The target was a type II toxin-antitoxin system death-on-curing family toxin from bacteria.

Target sequence: MSEPRWLTIRDVEGMHGEQLVRFGGPPGVRDKGLLESALKRPENKRAYQGSDLPGLAAAYAFGICQNHPFVDGNKRTGFAAMMAFLRLNGVRFSPPSEQATAIMLDLAAGLVSEEGLARWIRDNWPHPG

Starting minibinder sequence: MSEYEKEPLEIYVTLFFFFASLYKVTGDKKDFADALYYYKQVKEITDGKDVELLEEMKKELGI

In silico complex, binder last:
């Protein structure tokens, strides 16, 4: 069984920086330890719980949003990290734009659980073609 | 047009630059293909009208 390809801290910092440069918001990492913790959590879930790709992707988005490691852009960065992780691992995840926007807002408001986010990913899983 | 389309734009631009930067390091055709996918999503969302952004993205990917 192949190991998932993991996002690095540099990957996520790069995504965050790009978003702030283009779309505005105060830049910066509020707490790098919280960022490191958020990125380690999916690796730990795989090692100790055997979580599948939707569960690991949800852990990225939820962990970044809840740990709030950046000054601004945590929800967009979390969602981008989730989507990047899936594609790095061969999943052509392409949810409808309106659903993506809605779930991102719900995640930032604390209205969706990590398990709920994983379920949403499974509900929008690309079909084998 | 709904405001929901603006947030996917920001995410797709972010993902474009992520895979384009990765391609520069790896040379992996898969990373190029992922970057190209997000370029096309951005082009579709903007209806090709954000010429400055689209040209920057093409330059970044070498197309």
């Amino acid at each position: 069984m192949s190991e998932p390809r993991w996002l690095t801290i540099r990957d996520v910092e790069g995504m965050h920086g790009e978003q702030l440069v283009r779309f505005g918001g105060p830049p910066g990492v509020r707490d790098k330890g919280l960022l490191e913790s958020a990125l380690k959590r999916p690796e730990n879930k795989r090692a100790y719980q055997g979580s599948d790709l939707p569960g690991l992707a949800a852990a990225y988005a939820f962990g970044i949003c809840q740990n709030h490691p950046f000054v601004d852009g945590n929800k967009r960065t979390g969602f981008a990290a989730m989507m990047a992780f899936l594609r790095l691992n061969g999943v052509r995840f392409s949810p409808p734009s309106e659903q993506a926007t809605a779930i991102m807002l719900d995640l930032a408001a604390g209205l969706v659980s990590e398990e709920g986010l994983a379920r949403w990913i499974r509900d929008n899983w690309p079909h084998p073609g | 047009m709904s405001e929901y389309e603006k947030e996917p734009l920001e995410i797709y631009v972010t993902l474009f630059f992520f895979f384009a930067s990765l391609y520069k390091v790896t040379g992996d055709k898969k990373d190029f293909a992922d970057a190209l996918y997000y370029y096309k999503q951005v082009k579709e969302i903007t209806d090709g009208k954000d010429v400055e952004l689209l040209e920057e993205m093409k330059k970044e990917l070498g197309i």

All structures and binding outcomes described here were computed predictions, not laboratory measurements.

The first variant carried L53A, in the binder's third helix, and was predicted to be far worse at binding than the starting design. L53 had only grazed target R22, yet with alanine the binder could not be placed reliably. So slight a contact did not explain the loss; the leucine may have supported the binder's own fold. The starting design remained the incumbent.

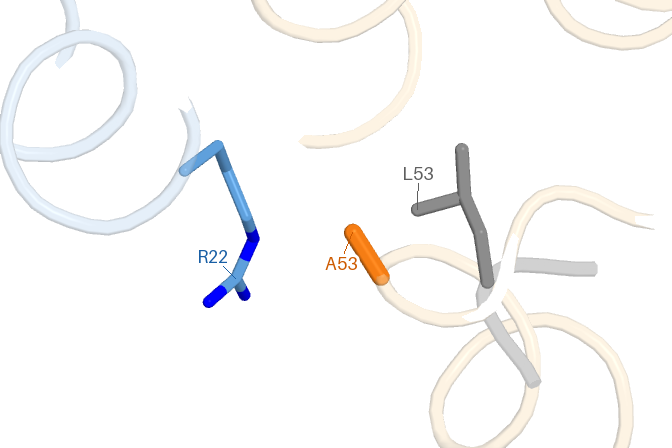
Binder swap L53A beside target R22, with the old side chain in gray, the new in orange and the target in blue. Dashes in these pictures mark polar contacts in a single prediction; only those that persist from model to model count as bonds in the text.

For E3P, near the start of the first helix, the predicted binding outlook was positive, and this variant became the incumbent. Neither residue made lasting contact with the target, so the interface offered no explanation. Proline is often tolerated in a helix's first turn and may have steadied this one.

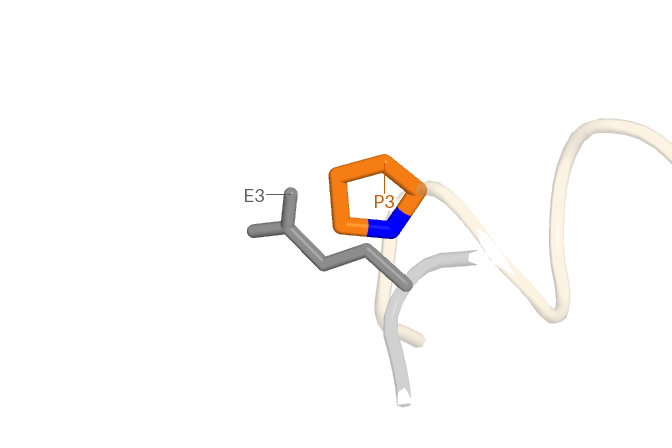
E3P, with the old binder laid onto the new pose and no target residue close enough to draw.

The binder with L15A and F17M, both in the first helix, fell far short of the incumbent in the prediction and was dropped. L15 had packed against target A80, M83 and A84, and F17 against target E18 and R22; the variant had no dependable pose. Shortening the leucine plausibly left a hydrophobic patch uncovered, although the effects of the two swaps could not be separated.

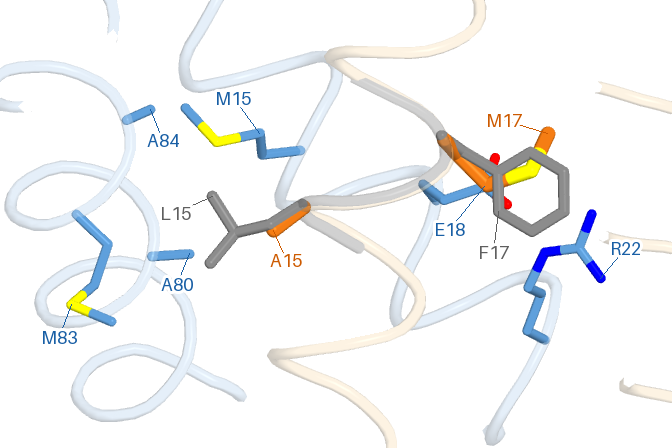
L15A and F17M laid onto the earlier design's pose, with target M15, E18, R22, A80, M83 and A84.

In the presence of F19I in the first helix and D34L in the second, modelled binding appeared greatly diminished, and the incumbent stood. F19 had rested on target A84, R87 and L88, while D34 had formed a salt bridge with that same arginine. The binder now sat differently, with I19 on target R76 and L34 on target Q19. Removing both the ring and the negative charge probably released the hold around target R87.

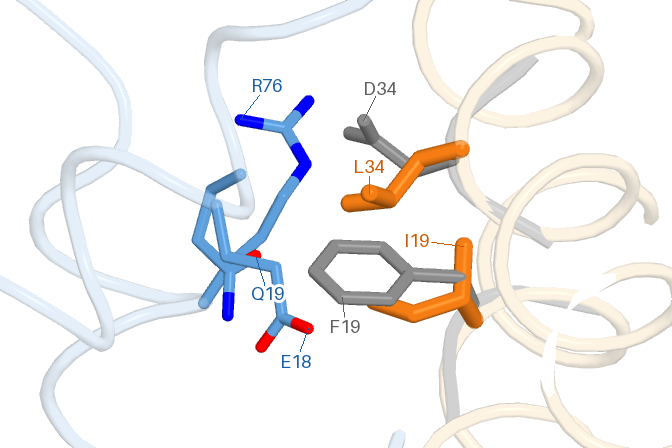
D34L and F19I near target E18, Q19 and R76, with the old binder laid onto the new pose.

Once E7A and E10S were in the first helix, expected affinity was much lower, and neither was kept. Binder E7 had paired with target K75 and packed against M104, while binder E10 had paired with target R76 and packed against F23. In the shifted pose, A7 merely brushed target T101, S10 retained only target F23, and binder L15, F18 and F19 each lost some packing. Small, neutral side chains seemed a poor combination for this basic patch.

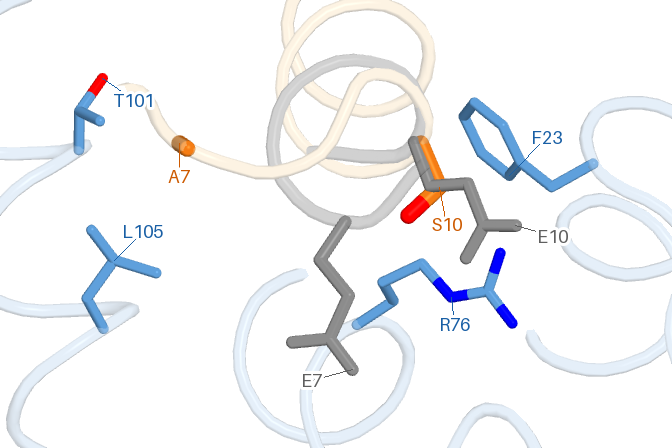
E10S and E7A near target F23, R76, T101 and L105, with the old binder laid onto the new pose.

With E10L in the first helix and Y37F in the second, predicted affinity improved over the incumbent, and both were carried forward. L10 gave up the salt bridge but packed against target Q19, F23 and R76, while binder E7 switched its salt bridge from target K75 to R76. F37 lay against target R87 as the tyrosine had. Leucine may have suited the target's aromatic ring while E7 took over the charge pairing, but neither swap was tested alone.

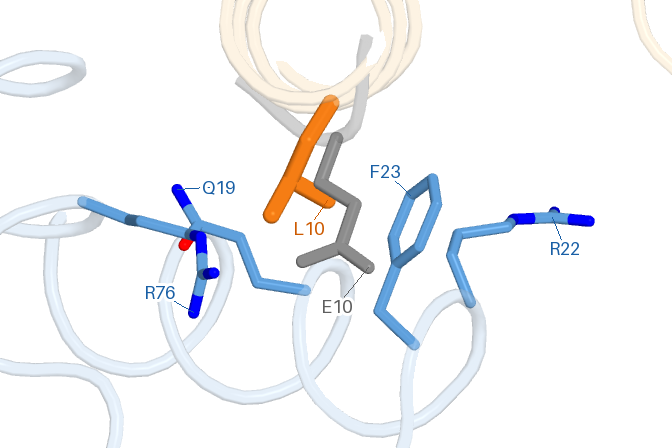
E10L among target Q19, R22, F23 and R76.

In the model, the first-helix swaps L10N and F18S left the binder far worse at binding, and they were discarded. L10 had covered target Q19, F23 and R76, and F18 had lain against target D11, M15 and A84. No trustworthy pose emerged afterwards, presumably because smaller polar residues could not replace that nonpolar surface.

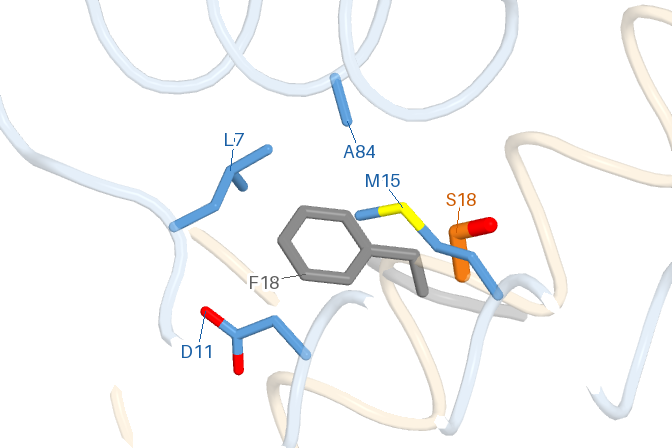
F18S with target L7, D11, M15 and A84.

The computed outlook for P8M with F17G, both in the first helix, was favorable, and the variant became the incumbent. M8 kept the proline's contact with target S97 and also reached A100, while binder Y4 gained a backbone hydrogen bond to target T101. G17 scarcely met target E18, whereas the phenylalanine had packed against both E18 and R22. That ring was evidently dispensable here. Methionine's reach and greater helix propensity may have helped, though its share of the gain was not isolated.

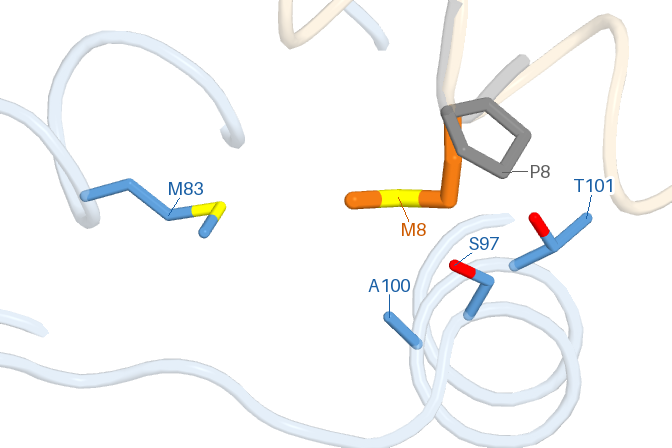
P8M beside target M83, S97, A100 and T101.

The binder with I11L and T14I, in the middle of the first helix, was predicted to underperform the incumbent by a wide margin and was set aside. L11 added target F79 and A80 to the earlier contacts with R76 and M104, and I14 added target R76 and A80 to M15 and Q19. Binder Y4, however, lost its hydrogen bond to target T101 and its packing against A102. Reshaping the middle of the helix may have unseated its start.

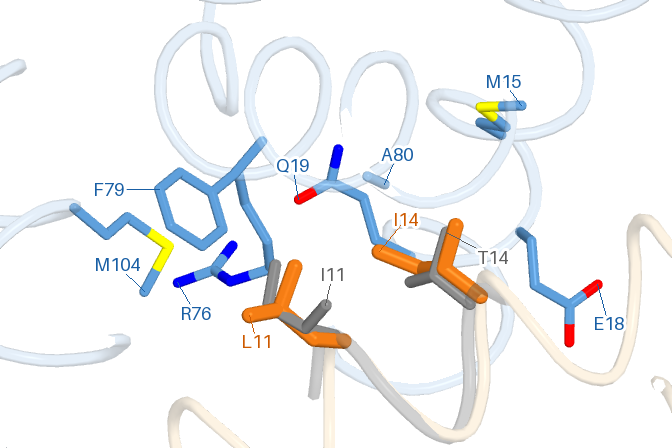
T14I and I11L with target M15, E18, Q19, R76, F79, A80 and M104.

When T14I was paired instead with E5D, early in the same helix, modelled binding appeared essentially unaffected, and the incumbent stayed. I14 added target A80 to the threonine's contacts, and D5 just reached target S97, where the glutamate had had no regular partner. Isoleucine thus seemed tolerable at position 14, pointing to I11L, or the combination, as the cause of the preceding loss.

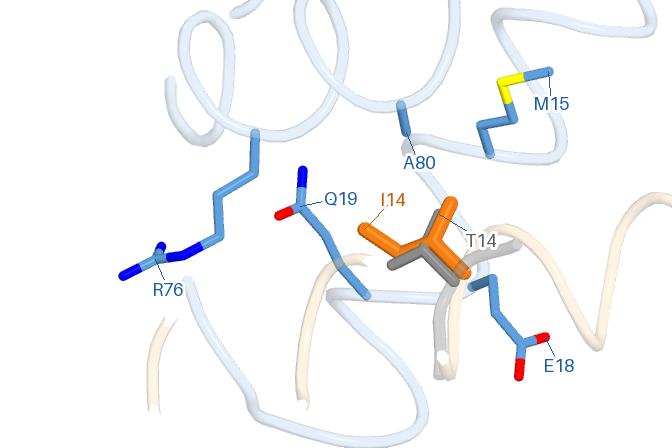
T14I among target M15, E18, Q19, R76 and A80.

Once I11L was combined with Q41L in the second helix, expected affinity was lower, and the pair was rejected. L11 lay against target F79, A80 and M83, abandoning the isoleucine's partners R76 and M104. Neither residue at binder position 41 engaged the target consistently. This second loss involving I11L suggested that the site preferred isoleucine's branching to that of an equally hydrophobic isomer.

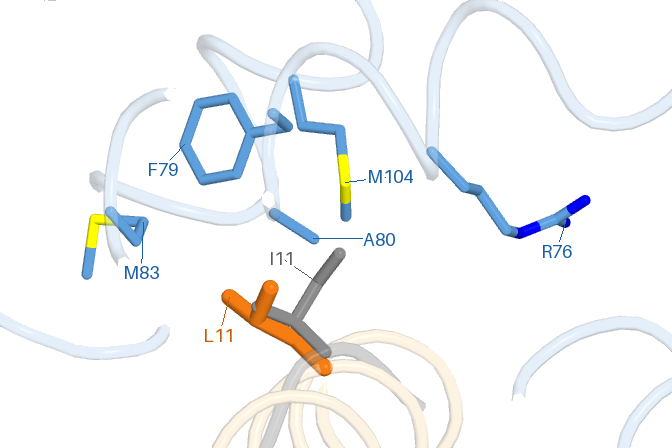
I11L with target R76, F79, A80, M83 and M104.

With L10D and Q41L, predicted affinity remained near that of the incumbent, which was retained. D10 kept the contact with target F23 and replaced leucine's packing against target R76 with a salt bridge, while L41 now touched target S94. Binder position 10 apparently could engage the arginine through either packing or charge.

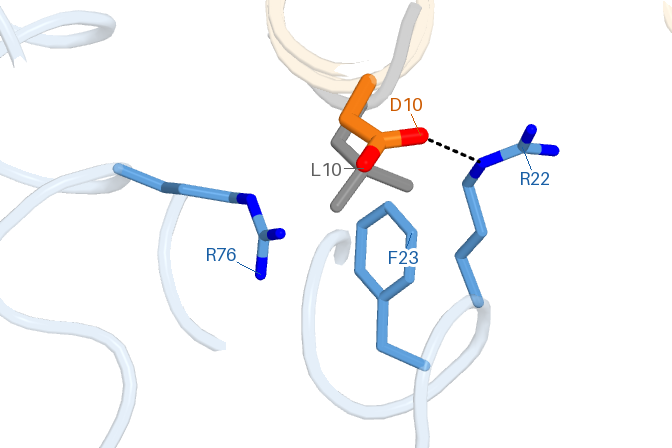
L10D beside target R22, F23 and R76.

The first-helix swaps E5D and S21N left the binder about as good at binding in the model, and neither was adopted. The original residues had had no stable target partners, whereas D5 hydrogen-bonded to target S97 and N21 to target E18. Meanwhile, binder Y12 lost its own bond to target S97, and binder Y4 and E7 lost some packing, so gains and losses may have cancelled.

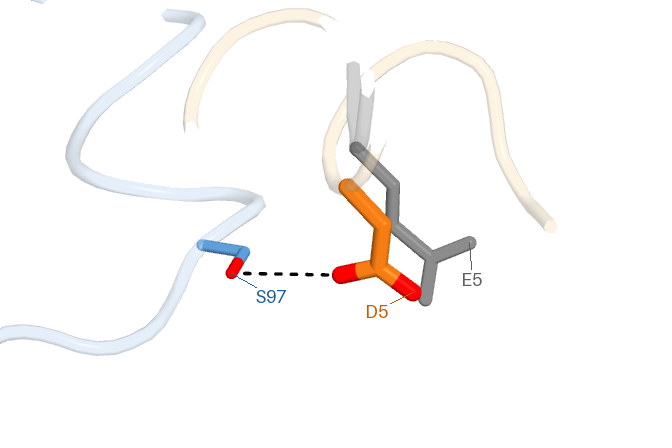
E5D beside target S97.

For L54D, in the third helix, the computed outlook was neutral, and the incumbent stood. Neither side chain held a contact with the target, which probably explained why the charge was tolerated. Elsewhere, binder S21 gained a hydrogen bond to target E18 as binder Y12 lost its bond to target S97.

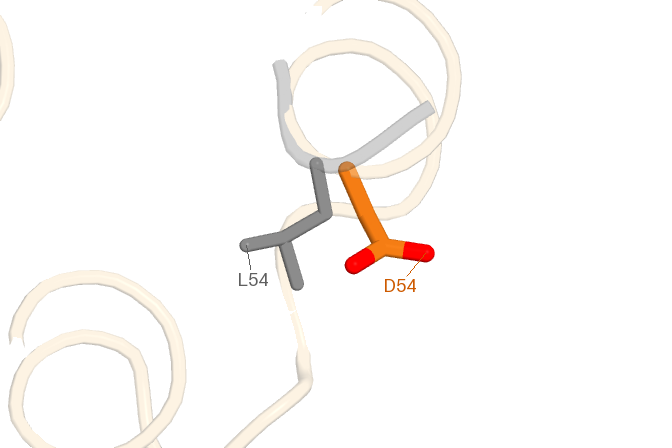
L54D, with no target residue near enough to be shown.

The binder with M8T and F19I, both in the first helix, was predicted to trail far behind the incumbent and was dropped. T8 hydrogen-bonded to the backbone of target S97 but lacked methionine's reach to A100. I19 kept target R87 but lost A84 and L88, and binder K30 lost its bond to the backbone of target R87. Both variants containing F19I had fared badly, suggesting a need for the larger ring, although each carried a second swap.

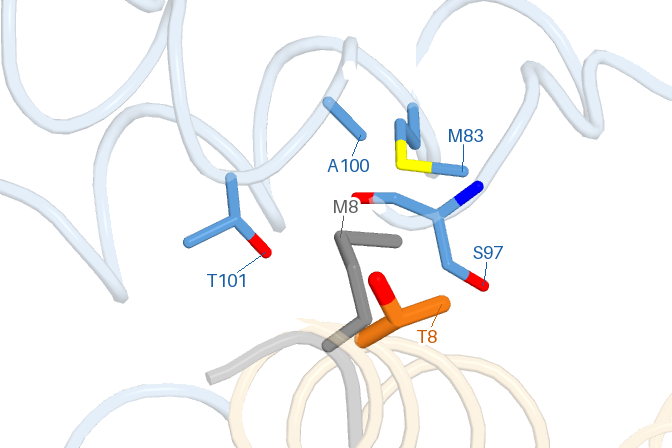
M8T with target M83, S97, A100 and T101.

In the presence of F18M alone, in the first helix, modelled binding appeared sharply diminished, and the swap was not kept. M18 preserved the contacts with target D11, M15 and A84 but not L88, and neighboring binder F19 lost target A84. A flexible hydrophobic chain apparently could not fill this site as the broad, rigid ring had.

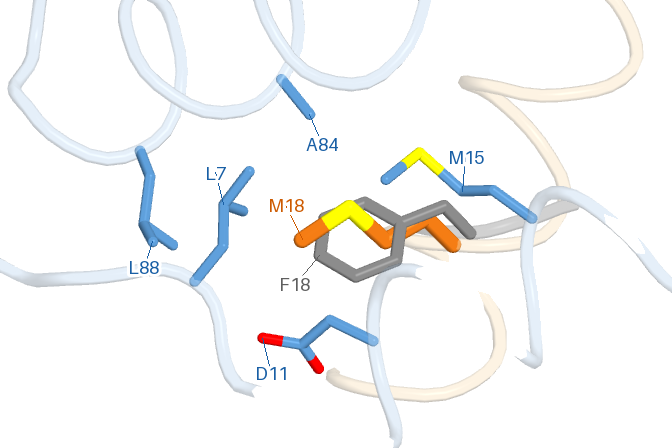
F18M among target L7, D11, M15, A84 and L88.

The best design overall combined E3P, P8M, E10L, F17G and Y37F. It had a confidently modelled interface and was predicted to bind far better than the starting design.

Final sequence: MSPYEKEMLLIYVTLFGFFASLYKVTGDKKDFADALFYYKQVKEITDGKDVELLEEMKKELGI

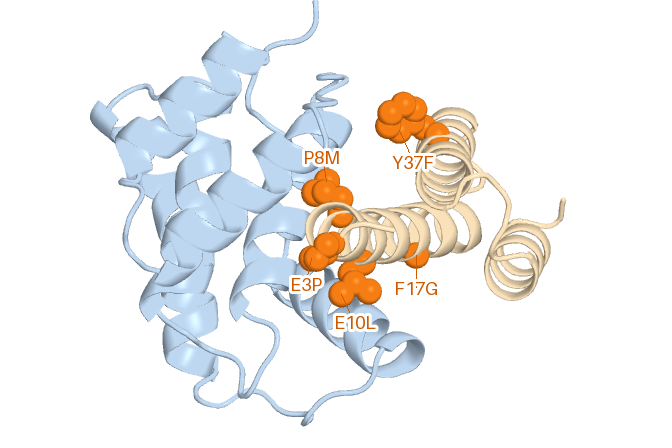
The whole final complex, with the target in pale blue, the binder in pale orange and side chains that differ from the start as orange spheres.

Taken together, the predictions favored a binder whose first helix laid a closely fitted hydrophobic face across the target's helices. The clearest preference was for an aromatic ring at binder position 18, against target M15, A84 and L88. Paired swaps suggested, less directly, keeping isoleucine at 11 beside target R76 and M104, leucine at 15 on target A80, M83 and A84, and phenylalanine at 19 on target A84, R87 and L88. They also pointed to a long nonpolar side chain at binder position 8, reaching target A100.

Around this core, the favored design met the target's arginines with acids: binder E7 paired with target R76, and binder D34 with target R87, which binder K30, F37 and Y38 also surrounded. Binder position 10 accepted leucine or aspartate, position 14 threonine or isoleucine, and position 17 even glycine, while proline was favored at 3. The predictions argued against shrinking or reshaping the core side chains, removing the acids at 7 and 10 together, or cutting binder L53 to alanine, and they showed no net benefit from new hydrogen bonds at the rim.